Student: The target is chaperone modulatory protein CbpM from Burkholderiales: MIATVLKSFPMDDSVLLSLQDIMRGCAQPETWVIELVQAGILEPLPAQAASPSEWRFASQALFTARAAWRLQHDLGVNLEGAALALDLISQLAELRAKLVRAGIEND

The starting binder is: MKIFYYNLGLAGFFGSEFMKRVEKRVDKVLKNMKSEEEKEKALEGLIKVFKFVLSEMPDTEKNKIERFLIKGIIELYEEKLEEVREAKKQ

A model of the two together, with the target as the first chain:
């Protein structure tokens, strides 16, 4: 219960999530999480981890995985489309941050 | 007024470079798909996603640049979708 509530709040990178944490947070099987990694939606830390049981994820990964699930189930987007959409949304956020730092757009 | 024009020019530059990266990324992903039907479904989904994002974003000065970029992404996807659909007819 407490862990579930903490997962609903943004967390810093010092709190790492396991494969099982992602599975539980999304209520999805291991194979689905592996597919997210293969599609580039999730990126394990360190990038050279050999097996799924050794994967660790930044705390933002749970939010990303839940977004991918919603794109697939609420909007009917296939996995590859979801990966591209999330990547472009991330790039938009980075561009907005650059514009704010340059004083072109107010936050 | 020089500050305004300078900032508008920088936003145009960043937007142009952003759209170049988006198109390259889209082309790479589509190229790796196995069928024109898979490409069509992915593009239809992407259009749906970004139209939804746009509909949730108020049309205010704060969102002006981001809304412009999202509209550009939708137009790019629609162009690619038309190309895929024409390729399927041939």
């Amino acid at each position: 219960m407490i862990a579930t509530v903490l997962k609903s709040f943004p967390m810093d990178d010092s709190v790492l999530l396991s494969l099982q944490d992602i599975m539980r947070g999304c209520a999805q099987p291991e194979t689905w999480v592996i597919e997210l990694v293969q599609a580039g939606i999730l990126e394990p830390l360190p990038a050279q981890a050999a097996s799924p049981s050794e994967w660790r994820f930044a705390s933002q990964a749970l939010f990303t995985a839940r977004a991918a699930w919603r794109l697939q189930h609420d909007l009917g987007v296939n996995l590859e489309g979801a990966a591209l959409a999330l990547d472009l949304i991330s790039q938009l956020a980075e561009l907005r941050a650059k514009l704010v730092r340059a004083g072109i757009e107010n936050d | 007024m020089k500050i305004f024009y300078y900032n508008l020019g920088l936003a145009g530059f960043f937007g142009s470079e952003f759209m170049k990266r988006v198109e390259k990324r889209v082309d790479k992903v589509l190229k790796n798909m196995k069928s024109e039907e898979e490409k069509e479904k992915a593009l239809e989904g992407l259009i749906k996603v970004f139209k939804f994002v746009l509909s949730e974003m108020p049309d205010t000065e704060k969102n002006k640049i981001e809304r412009f970029l999202i509209k550009g992404i939708i137009e790019l996807y629609e162009e690619k979708l038309e190309e895929v659909r024409e390729a399927k007819k041939q």

Tutor: Every structure and outcome here comes from computation, with nothing measured in an assay.

Student: What does R21A+L46W do? Binder Arg21 lies near the like-charged target Lys98, and binder Leu46 rests on target Gly81, Leu84 and Ala85.

Tutor: This variant is a poorer predicted binder than the start, with no reliable pose. Tryptophan may be too bulky there, though either replacement could be responsible.

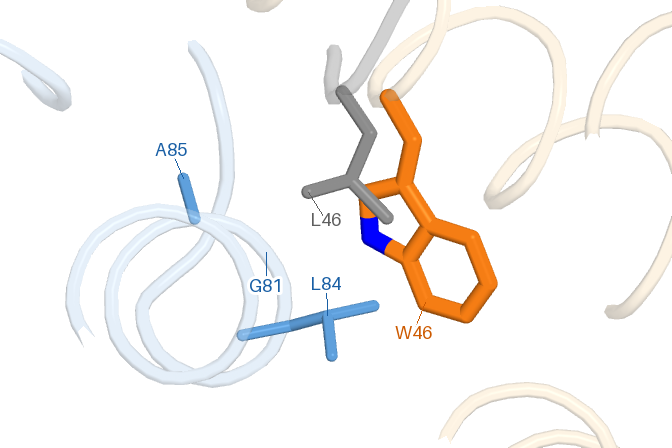
L46W is shown with the old side chain gray, the new one orange, and target Gly81, Leu84 and Ala85 blue. Here and below, any dashes link polar atoms that lie close in one sampled model; the text counts only contacts that most of the models share.

Student: And F18W+E66V? Binder Phe18 touches target Gln91, Leu92 and Leu95, while binder Glu66 forms a salt bridge with target Arg96.

Tutor: It is predicted to bind better and becomes the running best. In a shifted pose, Trp18 meets target Leu88 and Leu92 and hydrogen-bonds to Gln91, while Val66 lies against target Leu92, Leu95 and Arg96. Both plausibly suit this leucine-rich helix, but their effects cannot be separated.

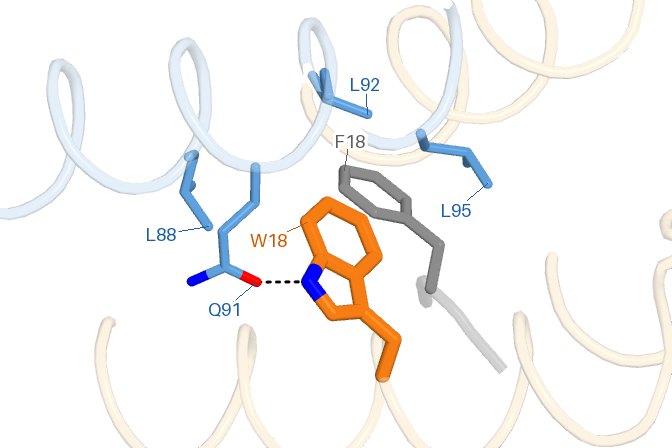
F18W is shown beside target Leu88, Gln91, Leu92 and Leu95.

Student: What about F14L+W18N? It replaces that tryptophan and binder Phe14, which has no steady target contact.

Tutor: The pair is predicted to weaken binding, and no dependable pose emerges. A small, polar asparagine probably cannot cover the target's leucines, although F14L may contribute.

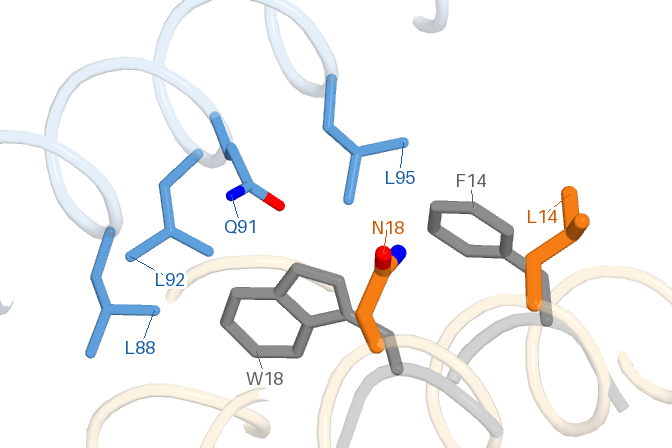
W18N and F14L are laid onto the earlier pose, near target Leu88, Gln91, Leu92 and Leu95.

Student: Gly45, in the binder's second helix, only grazes target Leu75 and Val77. How does G45W fare?

Tutor: It is predicted to be severely damaging. The binder cannot be placed with confidence, which suggests there is no room for a large ring here.

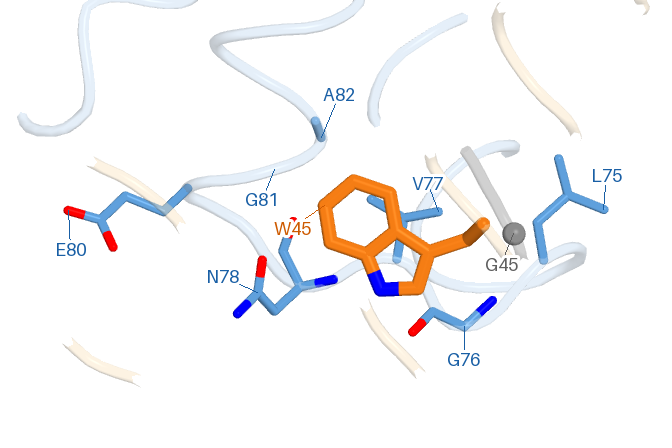
G45W is laid onto the earlier pose, near target Leu75, Val77 and Gly81.

Student: And R25G+F50H? Binder Arg25 touches target Leu84 and pairs with Asp87; binder Phe50 sits on target Ala85, Leu88 and Ile89.

Tutor: This variant is predicted to bind far worse, and its pose is uncertain. Removing a salt bridge and putting a polar ring on a nonpolar patch could both be costly.

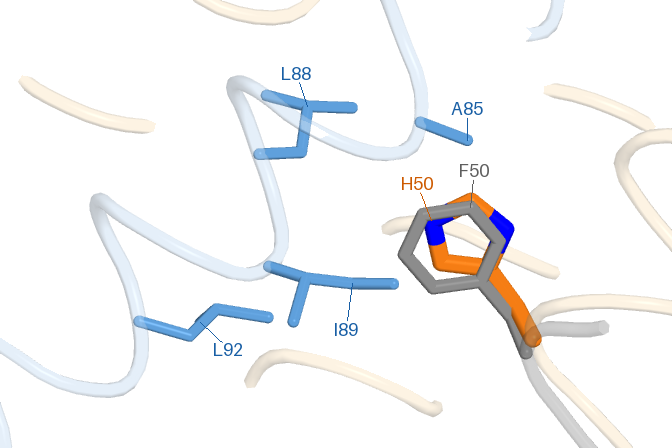
F50H is shown with target Ala85, Leu88, Ile89 and Leu92.

Student: What happens with A42L? Ala42, in the binder's second helix, just brushes target Val77.

Tutor: It is predicted to stabilize the complex and joins the running best. Leu42 settles against target Val77, so its longer nonpolar side chain probably fills a gap. Binder Leu46 gives up that contact, and binder Asn32 loses a hydrogen bond to target Glu80.

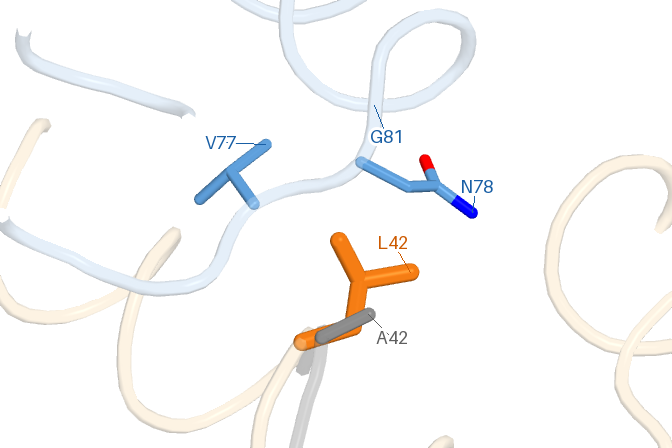
A42L is shown with target Val77, Asn78 and Gly81.

Student: How about V22T+E61P? Binder Val22 touches target Leu88, while binder Glu61 has no lasting target contact.

Tutor: The result is a far poorer predicted binder. Thr22 still meets target Leu88, but binder Trp18 trades target Leu88 and Gln91 for Leu95. A hydroxyl in a nonpolar contact or a proline in the third helix could be the cause.

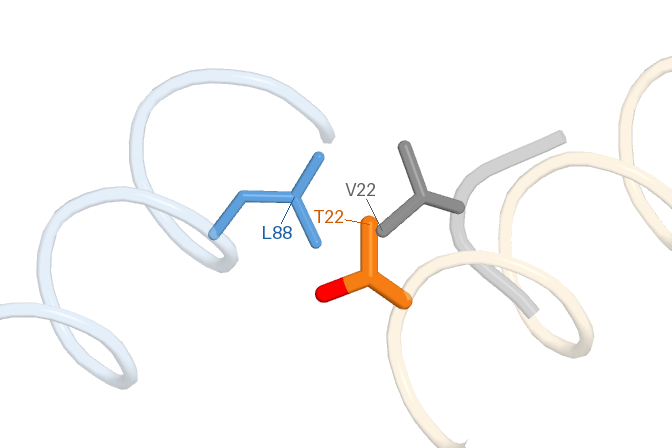
V22T is shown beside target Leu88.

Student: And V22L+V49F? These binder valines touch target Leu88 and Leu71, respectively.

Tutor: The pair is predicted to be tolerated, without a gain, so the running best stands. Leu22 keeps the Leu88 contact, and Phe49 reaches target Ile2, Leu71, Leu75, Ala85 and Ile89. Larger nonpolar residues apparently fit, but more contacts need not mean a better design.

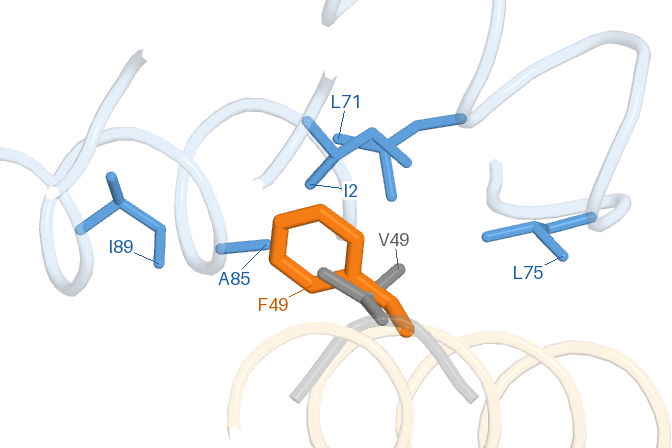
V49F is shown among target Ile2, Leu71, Leu75, Ala85 and Ile89.

Student: What does I65V+V66E do? Binder Ile65 contacts target Leu99 and Glu105, and binder Val66 contacts target Leu92, Leu95 and Arg96.

Tutor: It is predicted to destabilize the complex greatly. The pose shifts and Val65 hardly reaches target Leu99, while Glu66 touches target Leu92 and restores the salt bridge to Arg96. That bridge seemingly cannot repay the nonpolar packing lost across both positions.

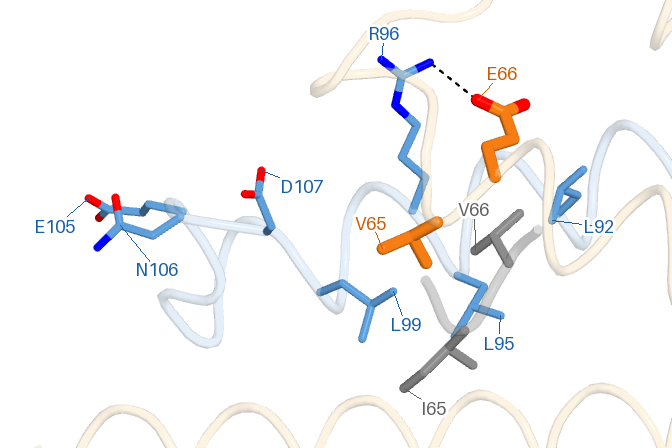
V66E and I65V are shown with target Leu92, Leu95, Arg96, Leu99 and Glu105.

Student: And E61Y+K62E? Binder Glu61 has no steady partner, and binder Lys62 sits near target Arg96, also positive.

Tutor: Predicted binding is about the same, and neither replacement is kept. Tyr61 finds no steady partner either, while Glu62 forms a salt bridge with target Arg96 and touches Val100. Perhaps competition from water leaves this charge pair worth little.

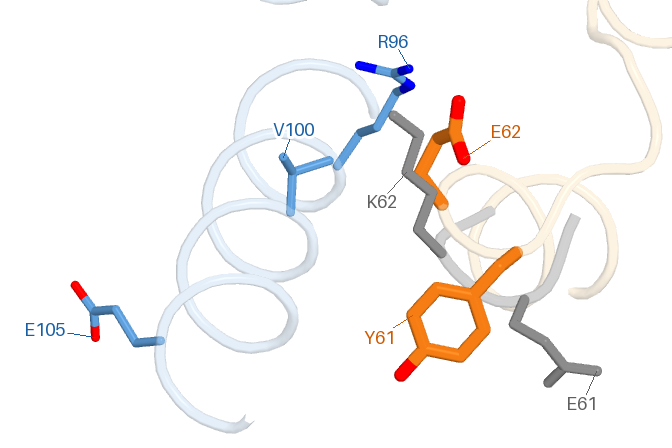
K62E and E61Y are shown with target Arg96, Val100 and Glu105.

Student: What about L46I+Y77E? Binder Leu46 now only skims target Val77, Gly81 and Ala85, and binder Tyr77 lightly touches target Leu84 and Leu88.

Tutor: Together they are predicted to be tolerated, leaving the running best unchanged. Ile46 lies against target Gly81, Leu84 and Ala85, and Glu77 grazes target Leu88. Binder Trp18 exchanges target Leu88 and Gln91 for Leu95, so gains and losses may cancel.

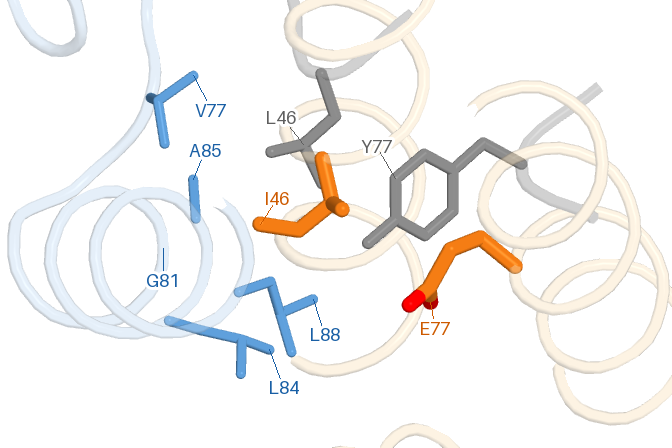
L46I and Y77E are shown with target Val77, Gly81, Leu84, Ala85 and Leu88.

Student: What does V22T do alone, where the binder's valine meets target Leu88?

Tutor: It is predicted to weaken binding sharply, even without the proline. Thr22 keeps that contact, but binder Trp18, Phe50 and Leu69 lose their respective interactions with target Gln91, Ala85 and Leu92. Threonine is close to valine in size, and the variant with leucine holds up, so polarity is the likely problem.

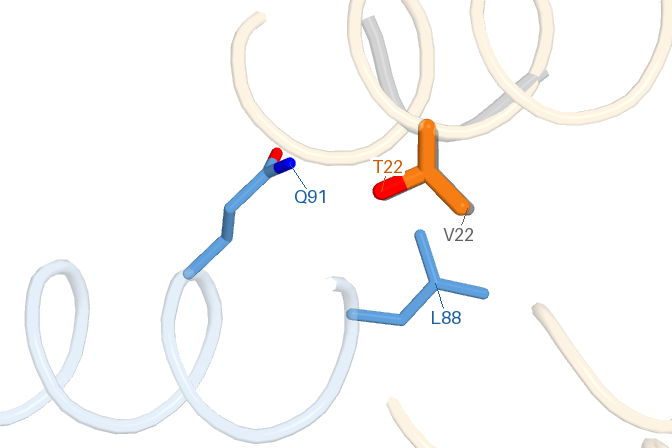
V22T is shown near target Leu88 and Gln91, with the old binder laid onto the new pose.

Student: And K31E? Lys31, in the binder's first helix, makes no consistent target contact.

Tutor: The replacement is predicted to be neutral and is not carried forward. Binder Trp18 loses contact with target Leu88, but Glu31 stays off the target, probably explaining why the charge reversal matters little.

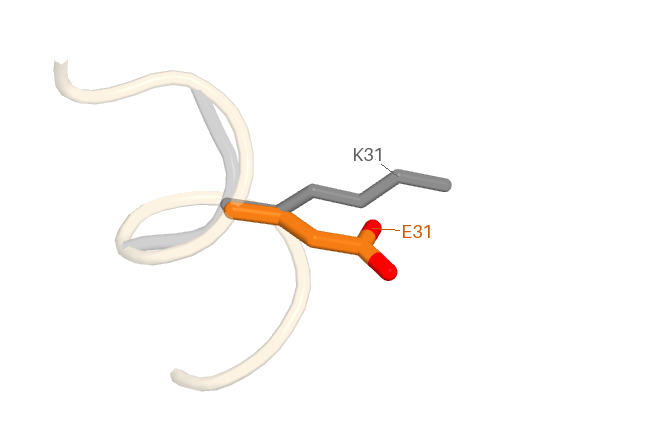
K31E is shown with the old binder laid onto the new pose and no target residue close enough to draw.

Student: How does M19L+M33Q fare? Binder Met19 has no steady target contact, and Met33, in a binder loop, brushes target Asn78.

Tutor: This variant is predicted to bind far better and becomes the running best. Gln33 hydrogen-bonds to target Asn78 and Glu80, binder Asn32 regains its bond to Glu80, and binder Phe52 meets target Ile2. The polar network is the likely reason, though Leu19, still without a target contact, could help indirectly.

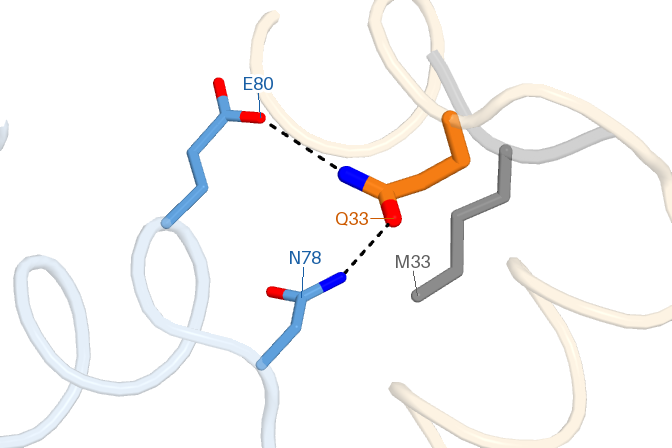
M33Q is shown with target Asn78 and Glu80.

Student: What about Q33F, replacing the glutamine bonded to target Asn78 and Glu80?

Tutor: It is predicted to be highly damaging. Phe33 scarcely reaches either residue, and its ring cannot make those hydrogen bonds. Since Leu19 is still present, this supports a role for the glutamine itself.

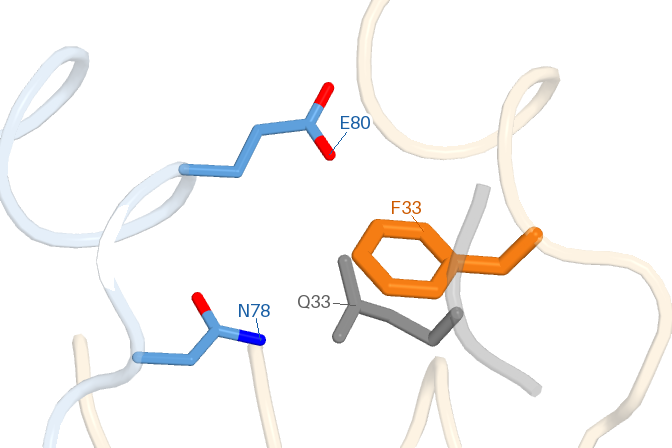
Q33F is shown with target Asn78 and Glu80.

Student: And E56K+E79D? Binder Glu56 touches target Ala3, while binder Glu79 has no regular target contact.

Tutor: It is predicted to bind about as well, and the running best stays. Neither new residue holds a target contact, suggesting that the one with Ala3 is dispensable.

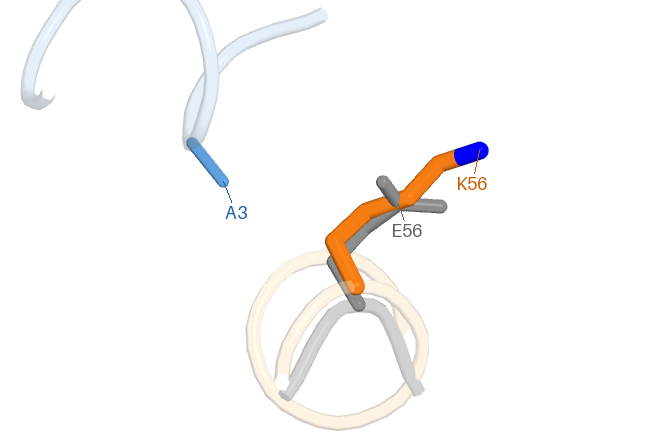
E56K is shown with target Ala3.

Student: Which design is best overall?

Tutor: The one carrying F18W+M19L+M33Q+A42L+E66V, a far better predicted binder than the start, with a confidently modelled interface: MKIFYYNLGLAGFFGSEWLKRVEKRVDKVLKNQKSEEEKEKLLEGLIKVFKFVLSEMPDTEKNKIVRFLIKGIIELYEEKLEEVREAKKQ

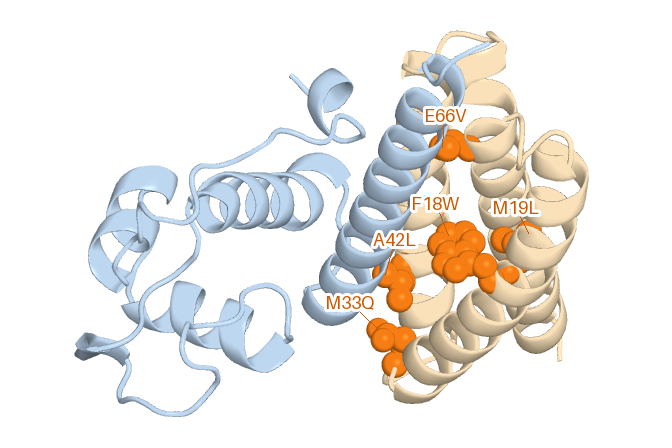
The whole final complex is shown with the target pale blue, the binder pale orange and the side chains that differ from the start as orange spheres.

Student: What does this target want from a binder?

Tutor: The predictions favor nonpolar cover along the target helix from Ala85 to Leu99, supplied by aromatic binder residues Trp18 and Phe50 and aliphatic Val22, Ile65 and Val66. Of these, only Val22 is tested alone. They also favor binder Leu42 against target Val77, and well-placed polar partners: binder Gln33 for target Asn78 and Glu80, and probably binder Arg25 for target Asp87.

They argue against threonine at binder position 22, phenylalanine at 33 and a bulky ring at 45. Less certainly, they disfavor polar residues at 18, 50 and 66, and tryptophan at 46. Variants with a salt bridge to target Arg96 show no predicted gain, so the predictions favor keeping the nonpolar packing beside it.